Reshaping an antibody interface against CinA

The starting design is an antibody Fv, a pair of heavy-chain and light-chain variable domains, that sits against a largely helical face of the CinA protein.

Target sequence: MISKKKITISVAESCTGGLLGAAITSVPGSSEYFFGGVVTYSNDSKENILKVQKSSMMMNGAVSKETAESMASGVRELFGTDIAISITGIAGPGGGTDVKPVGLVWMGVSTKDGNFAKKFNFKGNRDKIRSSAVDSALRLLIETINDLG

Starting design: VH: DVQLQESGPSLVKPSQTLSLTCSVTGDSITSDYWSWIRKFPGNRLEYMGYVNYEGRTIYNPSLKSRISITRDTSKNQYYLDLNSVTTEDTATYYCANDDTGYWGQGTLVTVSA VL: DIVLTQSPATLSVTPGNSVSLSCRASQSIILFLHWYQQKSHESPRLLIKFLSTRASGIPSRFSGSGSGTDFTLSINSVETEDFGMYFCQQIFSRNDTFGGGTKLEIK

Predicted structure:
Amino acid sequence: MISKKKITISVAESCTGGLLGAAITSVPGSSEYFFGGVVTYSNDSKENILKVQKSSMMMNGAVSKETAESMASGVRELFGTDIAISITGIAGPGGGTDVKPVGLVWMGVSTKDGNFAKKFNFKGNRDKIRSSAVDSALRLLIETINDLG
Amino acid sequence: DVQLQESGPSLVKPSQTLSLTCSVTGDSITSDYWSWIRKFPGNRLEYMGYVNYEGRTIYNPSLKSRISITRDTSKNQYYLDLNSVTTEDTATYYCANDDTGYWGQGTLVTVSA
Amino acid sequence: DIVLTQSPATLSVTPGNSVSLSCRASQSIILFLHWYQQKSHESPRLLIKFLSTRASGIPSRFSGSGSGTDFTLSINSVETEDFGMYFCQQIFSRNDTFGGGTKLEIK
Repeated sequence: MISKKKITISVAESCTGGLLGAAITSVPGSSEYFFGGVVTYSNDSKENILKVQKSSMMMNGAVSKETAESMASGVRELFGTDIAISITGIAGPGGGTDVKPVGLVWMGVSTKDGNFAKKFNFKGNRDKIRSSAVDSALRLLIETINDLG
Repeated sequence: DVQLQESGPSLVKPSQTLSLTCSVTGDSITSDYWSWIRKFPGNRLEYMGYVNYEGRTIYNPSLKSRISITRDTSKNQYYLDLNSVTTEDTATYYCANDDTGYWGQGTLVTVSA
Repeated sequence: DIVLTQSPATLSVTPGNSVSLSCRASQSIILFLHWYQQKSHESPRLLIKFLSTRASGIPSRFSGSGSGTDFTLSINSVETEDFGMYFCQQIFSRNDTFGGGTKLEIK
């Protein structure tokens, strides 16, 4: 049984492609607290599955504070969990711009207290950026759990 | 590649403040978690605390009244201050990067009159 | 505080054989456990992060597993460079703690 924290979690992934969910489910018994997640790799899937507004993504981009928060809120509602973490970013090697470079990752958090997002700028190749994003998401998750407790 | 180097005095008198510097190269201390850990005689490790990418700190509760971790992002350094030391604070002190899992080489600090 | 109990305190092994090192947490820490190796006169080095993920550059003979309170570091076919101290660390609580260590030595 998870410690004294009876908290449920869900995830929404884009650039990490399911790696966060895989890390969480590597623990036997994780189904007691991990309700599931989605990989919304395209903008259409973010809209259709997580109800991220298309107009917001057109204005702010898929890799943005607003999109990360909407993804987290959407998946939290979809699975009915206490906490949701979302990841959207540019893992490279292409897809970056001067304003939004390769390695830019936004992570959204949704709880009963509201939504927020954190910005990260990871270095390295595609694999390193993706693995660093998973590590940071796990730390953000435990920080969020501890802040609620 | 990330490298960490501890610097500071090797001898501190009881009741004084132990102050150490961690100099970081190869990455910015504004990205990740940067910690202090110490190893006592007899191989016991104690996690002292960290400063994260936003400057938020978390301290070991057993040290909370005596410990301060700060940073200077312009120098890419972070610091340990441990107040009111006793001989029981004699240890090898390490700075470490949590993401890469690399530690500095460590610096032995002896607390003695 | 979360107490990590490592066992055995010392484990003697002939190179080429496989071993398992135990770390038990006083409460569930989910996947928030790291494993470190420290050789004589060296700094600790991260081996396994978040229960089972090998750190960069760590050979595949090292693996981690566990169930939230009972964790195992496995070393398949121990090599001579593997001898030294092994520590587990929990990062679940704000007060991170380490286990007391297991010394891996040549038989």

All structures and binding outcomes here are computed, and none is measured. Residues are numbered sequentially along each chain, not by an antibody scheme.

The light chain covers a hydrophobic patch. Its Ile30 rests on target Ile2 and Tyr33, while its Leu31, Phe32, Phe50 and Phe92 spread across target Val27, Leu138 and Ile142. Charged residues lie around this patch, with light-chain Lys49 pairing with target Asp135, heavy-chain Glu54 with target Lys118, and heavy-chain Asp98 with target Arg139. Heavy-chain Arg56 and light-chain Arg94 share target Asp147.

Each variant is built on and compared with the working design, the best one so far.

1. Assuming the binder acquires heavy-chain Tyr33Leu and Glu54Gly, the complex is predicted to be less stable. The tyrosine lies against target Arg139 and Glu143 and hydrogen-bonds to the latter, whereas leucine keeps only the Arg139 contact. Glycine gives up the salt bridge to target Lys118. Either loss could matter, and a new contact between light-chain Leu31 and target Ala23 apparently does not compensate. The starting design stays.

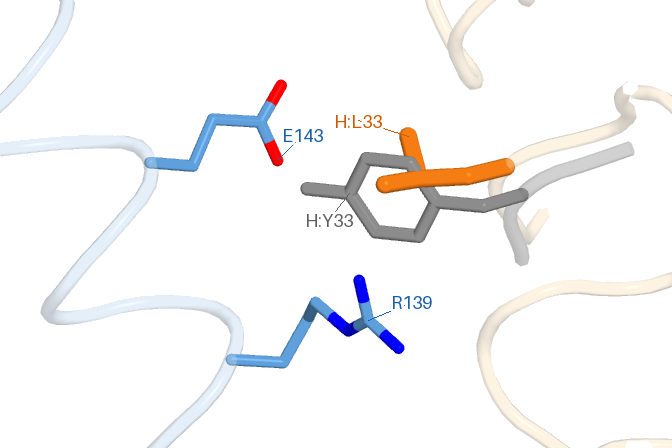
Heavy-chain Tyr33Leu near target Arg139 and Glu143, with the old binder overlaid on the new pose, the old side chain gray, the new one orange and target residues blue. Dashes in these pictures mark polar contacts in a single prediction; the text counts only contacts that most of the models share.

2. In the variant with heavy-chain Glu54Asp and light-chain Arg94Asn, predicted recognition of the target about equals that of the working design. The shorter aspartate still reaches target Lys118. Asparagine trades the arginine's packing on target Asn146 and salt bridge to Asp147 for a hydrogen bond to Asn146. Both positions thus keep a polar partner, which may explain the tie. Neither replacement is kept.

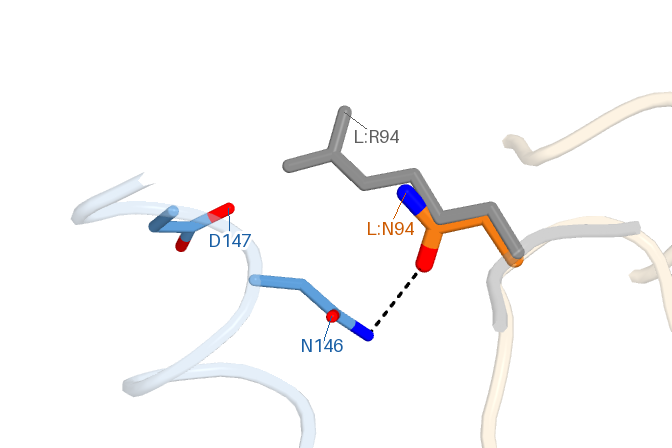
Light-chain Arg94Asn beside target Asn146 and Asp147.

3. The variant with heavy-chain Tyr33Gln and light-chain Phe32Tyr is predicted to be a stronger binder than the working design. The new tyrosine preserves the ring's packing on target Leu138 and Ile142 and adds a hydrogen bond to the Leu138 backbone. The glutamine only grazes target Arg139, and the salt bridges from heavy-chain Arg56 and Asp98 disappear. The added hydrogen bond is a tempting explanation, but neither replacement is tested alone. Both enter the working design.

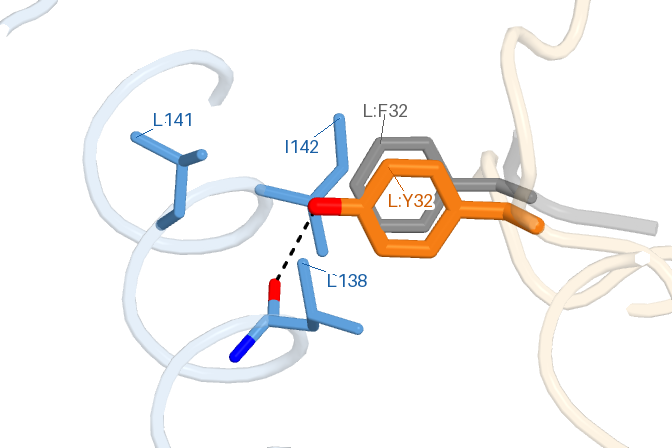
Light-chain Phe32Tyr with target Leu138, Leu141 and Ile142.

4. With light-chain His34Tyr and Lys49Tyr, the complex is expected to be far less stable. Tyr34 hydrogen-bonds to target Arg139, which the histidine hardly reaches. Tyr49 still lies against target Asp135, but offers a neutral hydrogen bond in place of the lysine's salt bridge. Losing that charge pair may be costly, as may fitting bulky rings here. The working design is unchanged.

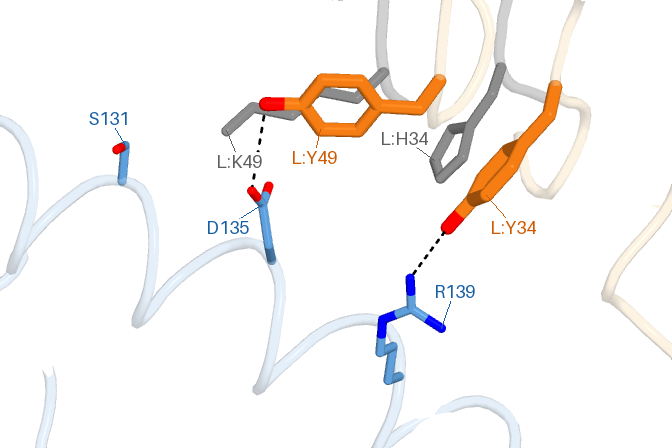
Light-chain Lys49Tyr and His34Tyr near target Ser131, Asp135 and Arg139.

5. In the variant with heavy-chain Asn52Arg and light-chain Asp96Gln, modelled recognition improves over the working design. Asparagine has no lasting contact, but the longer arginine forms a salt bridge with target Glu143, despite approaching the like charge of Lys118. Heavy-chain Arg56 also regains target Asp147. Light-chain position 96 makes no steady contact before or after, so better pairing with the target's acids is a plausible cause, though the glutamine could help indirectly. Both replacements carry forward.

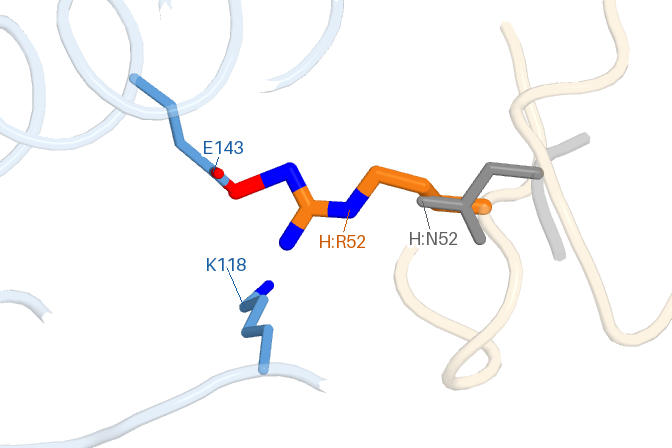
Heavy-chain Asn52Arg with target Lys118 and Glu143.

6. The light-chain Ile91Tyr and Arg94Tyr variant is a weaker predicted binder than the working design. Tyr91 settles against target Arg139, which isoleucine only brushes. Tyr94 rests on target Asn146 and swaps the salt bridge to Asp147 for a hydrogen bond, while light-chain Leu31 loses target Ala23. Since variant 2 tolerates losing the same arginine, added bulk seems a likelier problem than lost charge alone. The pair is dropped.

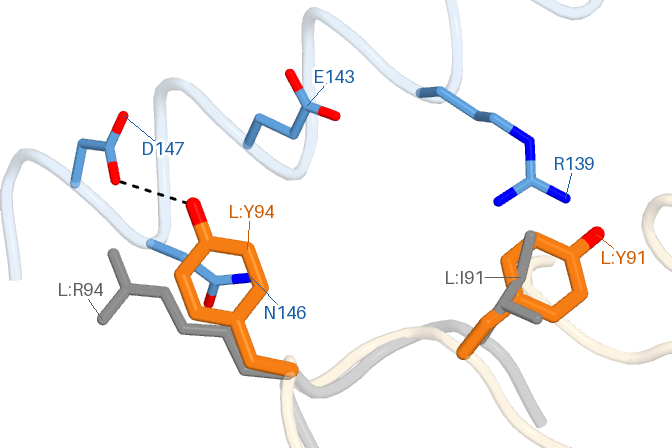
Light-chain Arg94Tyr and Ile91Tyr among target Arg139, Glu143, Asn146 and Asp147.

7. If the binder takes on heavy-chain Asp98Leu and light-chain Ser56Asp, the computed complex is about as stable as before. Leucine loses a backbone hydrogen bond with target Arg139, while the new aspartate turns a faint contact with target Lys128 into a salt bridge. Heavy-chain Gln33 picks up target Arg139, and heavy-chain Arg52 reaches target Asp147. These gains bring no clear benefit, and the working design stands.

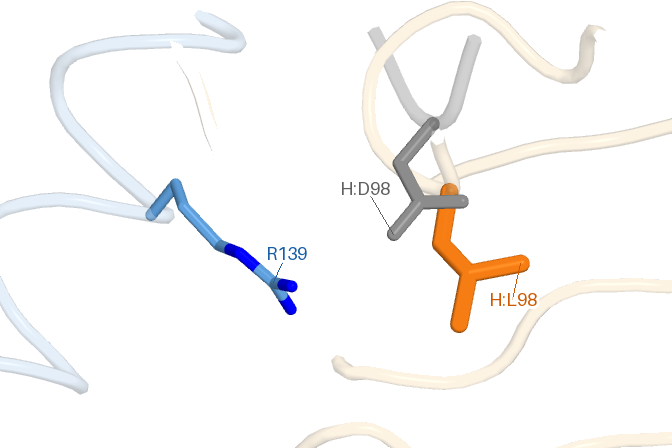
Heavy-chain Asp98Leu beside target Arg139.

8. With heavy-chain Tyr53Val and light-chain Arg94Val, predicted recognition roughly matches the working design. The heavy-chain valine gives up only a glancing contact with target Lys118. The light-chain valine skims target Asn146 and loses the salt bridge to Asp147, which may be dispensable because heavy-chain Arg56 also pairs with that acid. Neither is adopted.

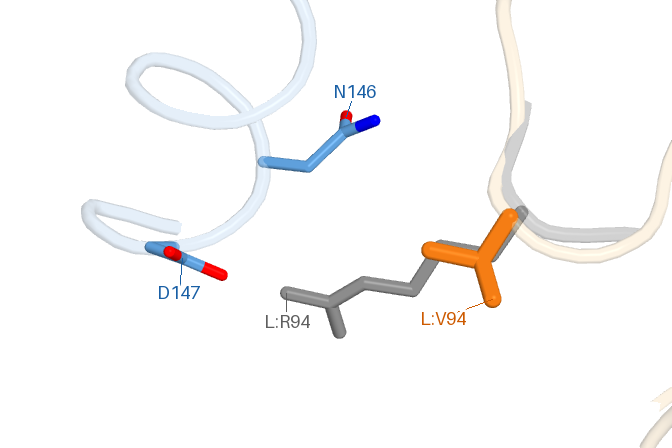
Light-chain Arg94Val near target Asn146 and Asp147.

9. The light-chain Tyr32Phe and Phe92Ile variant is predicted to bind much like the working design. Phenylalanine at 32 still covers target Leu138 and Ile142 but cannot make the hydrogen bond. Isoleucine at 92 keeps the backbone hydrogen bond with target Asn146 while losing the packing on Met1 and Ile142. The contacts do not explain the tie, which cautions against crediting variant 3 to the tyrosine hydroxyl alone. The working design keeps light-chain Tyr32 and Phe92.

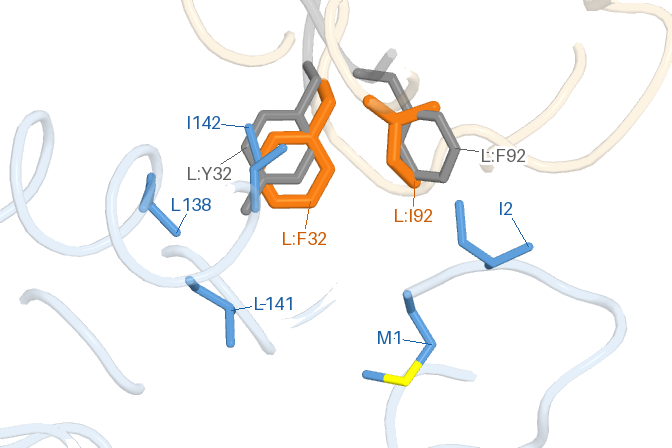
Light-chain Phe92Ile and Tyr32Phe with target Met1, Ile2, Leu138, Leu141 and Ile142.

10. Assuming heavy-chain Asp98Glu and Asp99Gln are introduced, the modelled complex stays about as stable. Glu98 makes a salt bridge to target Arg139 in place of a backbone hydrogen bond. Gln99 exchanges marginal contacts with target Ser136 and Arg139 for packing against Phe122, and heavy-chain Arg52 gains target Asp147. The loop seems to find an equivalent arrangement, and the replacements are not retained.

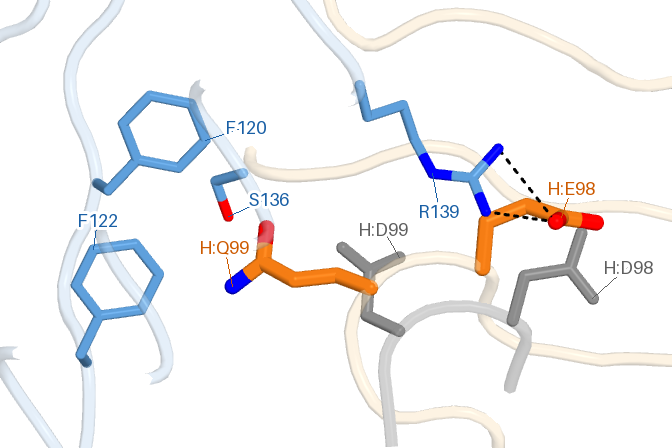
Heavy-chain Asp99Gln and Asp98Glu near target Phe120, Phe122, Ser136 and Arg139.

11. In the variant with heavy-chain Tyr53Gln and light-chain Ser93His, expected recognition is on a par with the working design. Glutamine only brushes target Lys118, Lys119 and Phe120, and histidine, like serine, scarcely meets target Asn146. Elsewhere, light-chain Arg94 gains a salt bridge to target Glu143 and light-chain Leu31 loses target Ala23. Trading one faint contact for another appears to achieve little, so the working design remains.

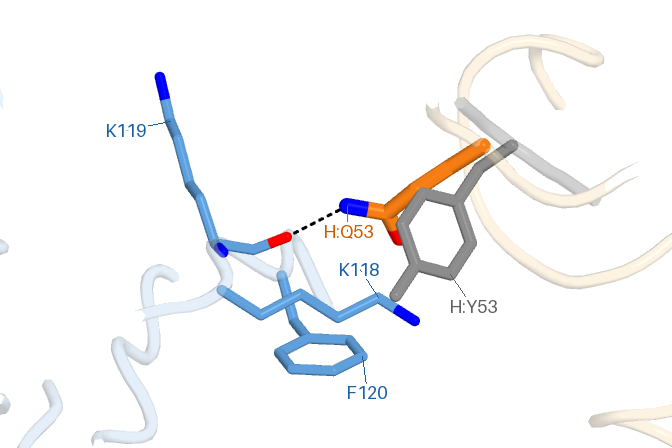
Heavy-chain Tyr53Gln alongside target Lys118, Lys119 and Phe120.

12. The variant with heavy-chain Arg56Leu and light-chain Leu31Glu is predicted to be a far weaker binder than the working design. It yields no reliable pose, so only the old contacts offer clues. The arginine pairs with target Asp147, and the leucine nestles against target Ala23 and Leu138. Burying a carboxylate on that nonpolar surface would mean shedding water with no opposite charge in return, though the lost salt bridge may also contribute. Both replacements are rejected.

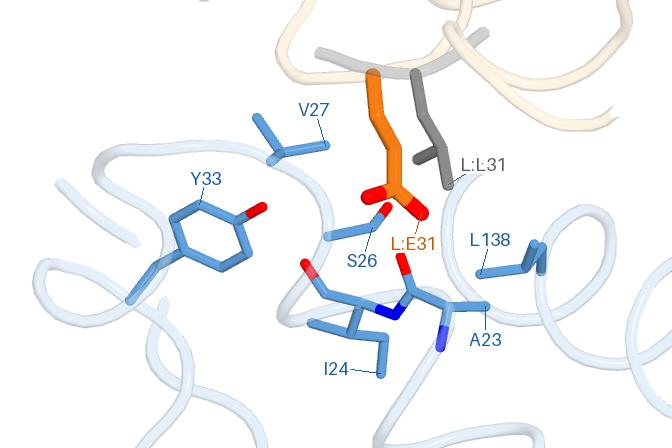
Light-chain Leu31Glu with target Ala23, Ile24, Ser26, Val27, Tyr33 and Leu138.

13. With heavy-chain Arg52Gly and Glu54Leu, the complex is predicted to be about as stable as before. Neither new residue holds the target, so the salt bridges to its Glu143 and Lys118 vanish. However, the arginine's repulsion from target Lys118 goes too, and heavy-chain Gln33 comes to rest on target Arg139. These effects may offset each other, and the arginine does not appear essential. The working design is left as it is.

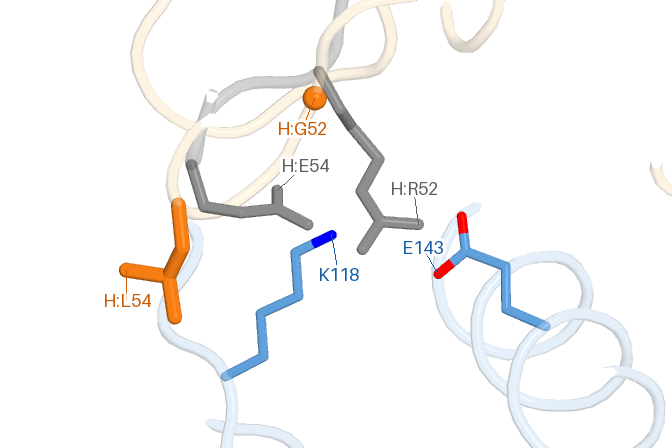
Heavy-chain Arg52Gly and Glu54Leu near target Lys118 and Glu143.

14. In the variant with heavy-chain Tyr53Trp and light-chain Ile30Leu, computed recognition improves over the working design. Where tyrosine only grazes target Lys118, the broader tryptophan lies against both Lys118 and Leu140. The leucine keeps target Ile2 and Tyr33 but lets go of Val27. Heavy-chain Ser31 gains a backbone hydrogen bond with target Lys118, heavy-chain Tyr50 packs against and hydrogen-bonds to target Glu143, and heavy-chain Arg52 no longer sits close to the lysine's charge. The large ring may seat the heavy chain better, although the leucine's share cannot be separated. Both join the working design.

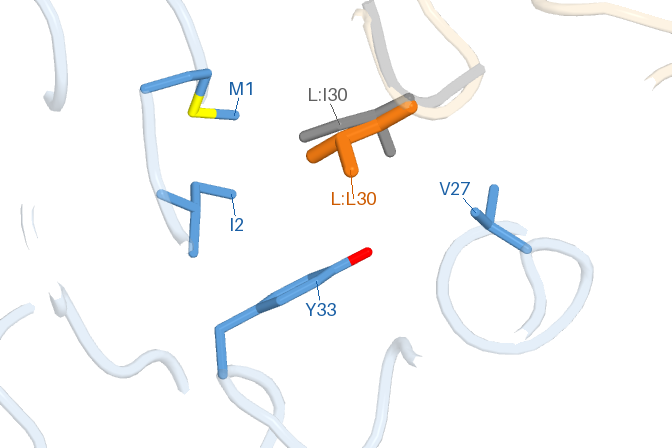
Light-chain Ile30Leu among target Met1, Ile2, Val27 and Tyr33.

15. The heavy-chain Tyr50Asn and Asp99Glu variant is expected to bind more weakly than the working design. Glutamate preserves the salt bridge that Asp99 now makes to target Arg139, but the short asparagine loses target Glu143. Heavy-chain Ser31, Arg52 and Trp53 also lose their respective contacts with target Lys118, Asp147 and Leu140. This wider loosening probably outweighs new packing by light-chain Phe50 on target Arg139 and light-chain Leu51 on target Val27. The variant is set aside.

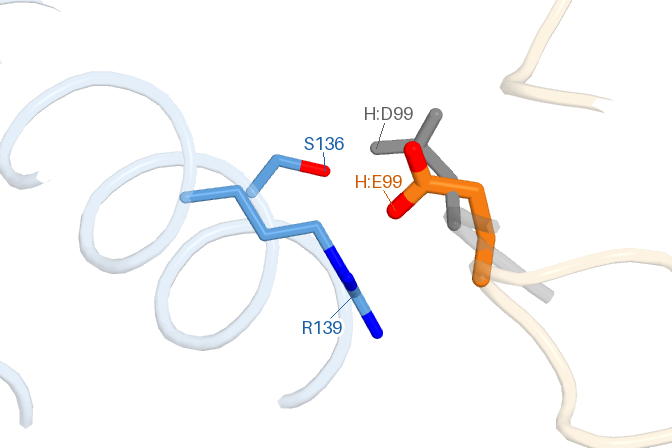
Heavy-chain Asp99Glu beside target Ser136 and Arg139.

16. Should the binder acquire heavy-chain Arg56Met and light-chain Leu31Tyr, the complex is predicted to be much less stable. Neutral methionine hardly reaches target Asp147 and cannot form the salt bridge. Tyrosine keeps target Val27 and Leu138 but meets Ile24 instead of Ala23, perhaps fitting poorly where leucine sits. A new salt bridge from heavy-chain Asp32 to target Lys118 does not rescue the variant, and it is discarded. The same positions change together in variant 12, so either or both could be responsible.

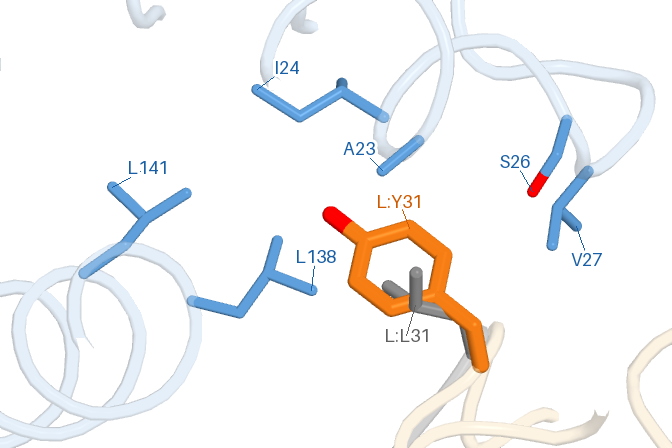
Light-chain Leu31Tyr with target Ala23, Ile24, Ser26, Val27, Leu138 and Leu141.

The best design overall is variant 14, which has a confidently modelled interface and is predicted to bind far better than the start. It carries heavy-chain Tyr33Gln, Asn52Arg and Tyr53Trp with light-chain Ile30Leu, Phe32Tyr and Asp96Gln.

Final design: VH: DVQLQESGPSLVKPSQTLSLTCSVTGDSITSDQWSWIRKFPGNRLEYMGYVRWEGRTIYNPSLKSRISITRDTSKNQYYLDLNSVTTEDTATYYCANDDTGYWGQGTLVTVSA VL: DIVLTQSPATLSVTPGNSVSLSCRASQSILLYLHWYQQKSHESPRLLIKFLSTRASGIPSRFSGSGSGTDFTLSINSVETEDFGMYFCQQIFSRNQTFGGGTKLEIK

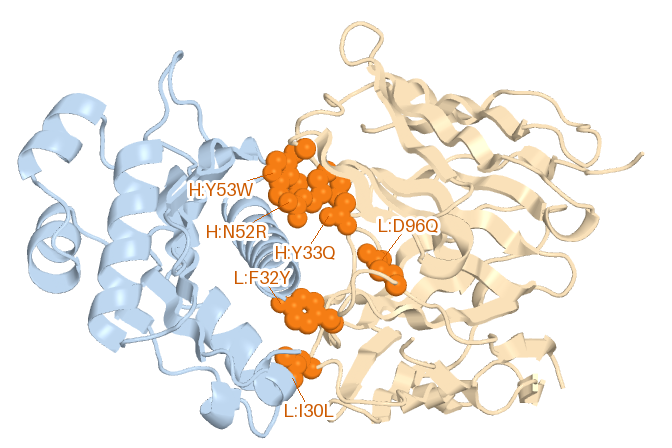
The whole final complex, with the target pale blue, the binder pale orange and side chains that differ from the start as orange spheres.

Against CinA, the predictions favor nonpolar cover for the hydrophobic patch and matching charges around it. In the light chain, that means aliphatic side chains at 30 and 31, facing target Ile2, Ala23, Val27, Tyr33 and Leu138, and aromatic rings at 32 and 50 over target Leu138. In the heavy chain, they favor tryptophan at 53 against target Lys118 and Leu140, and tyrosine at 50 against target Glu143.

The preferred charges are light-chain Lys49 opposite target Asp135, heavy-chain Arg56 opposite target Asp147, and an acid at heavy-chain 98 or 99 near target Arg139. Heavy-chain Arg52 and light-chain Arg94 add salt bridges but appear more replaceable.

Because the replacements come in pairs, so do the warnings. The predictions most strongly disfavor an acid or bulky ring at light-chain 31 combined with loss of heavy-chain Arg56, and tyrosines at light-chain 34 and 49. They also go against tyrosines at light-chain 91 and 94, and against the pairs that shrink heavy-chain Tyr50 while lengthening Asp99, or put leucine at heavy-chain 33 and glycine at 54.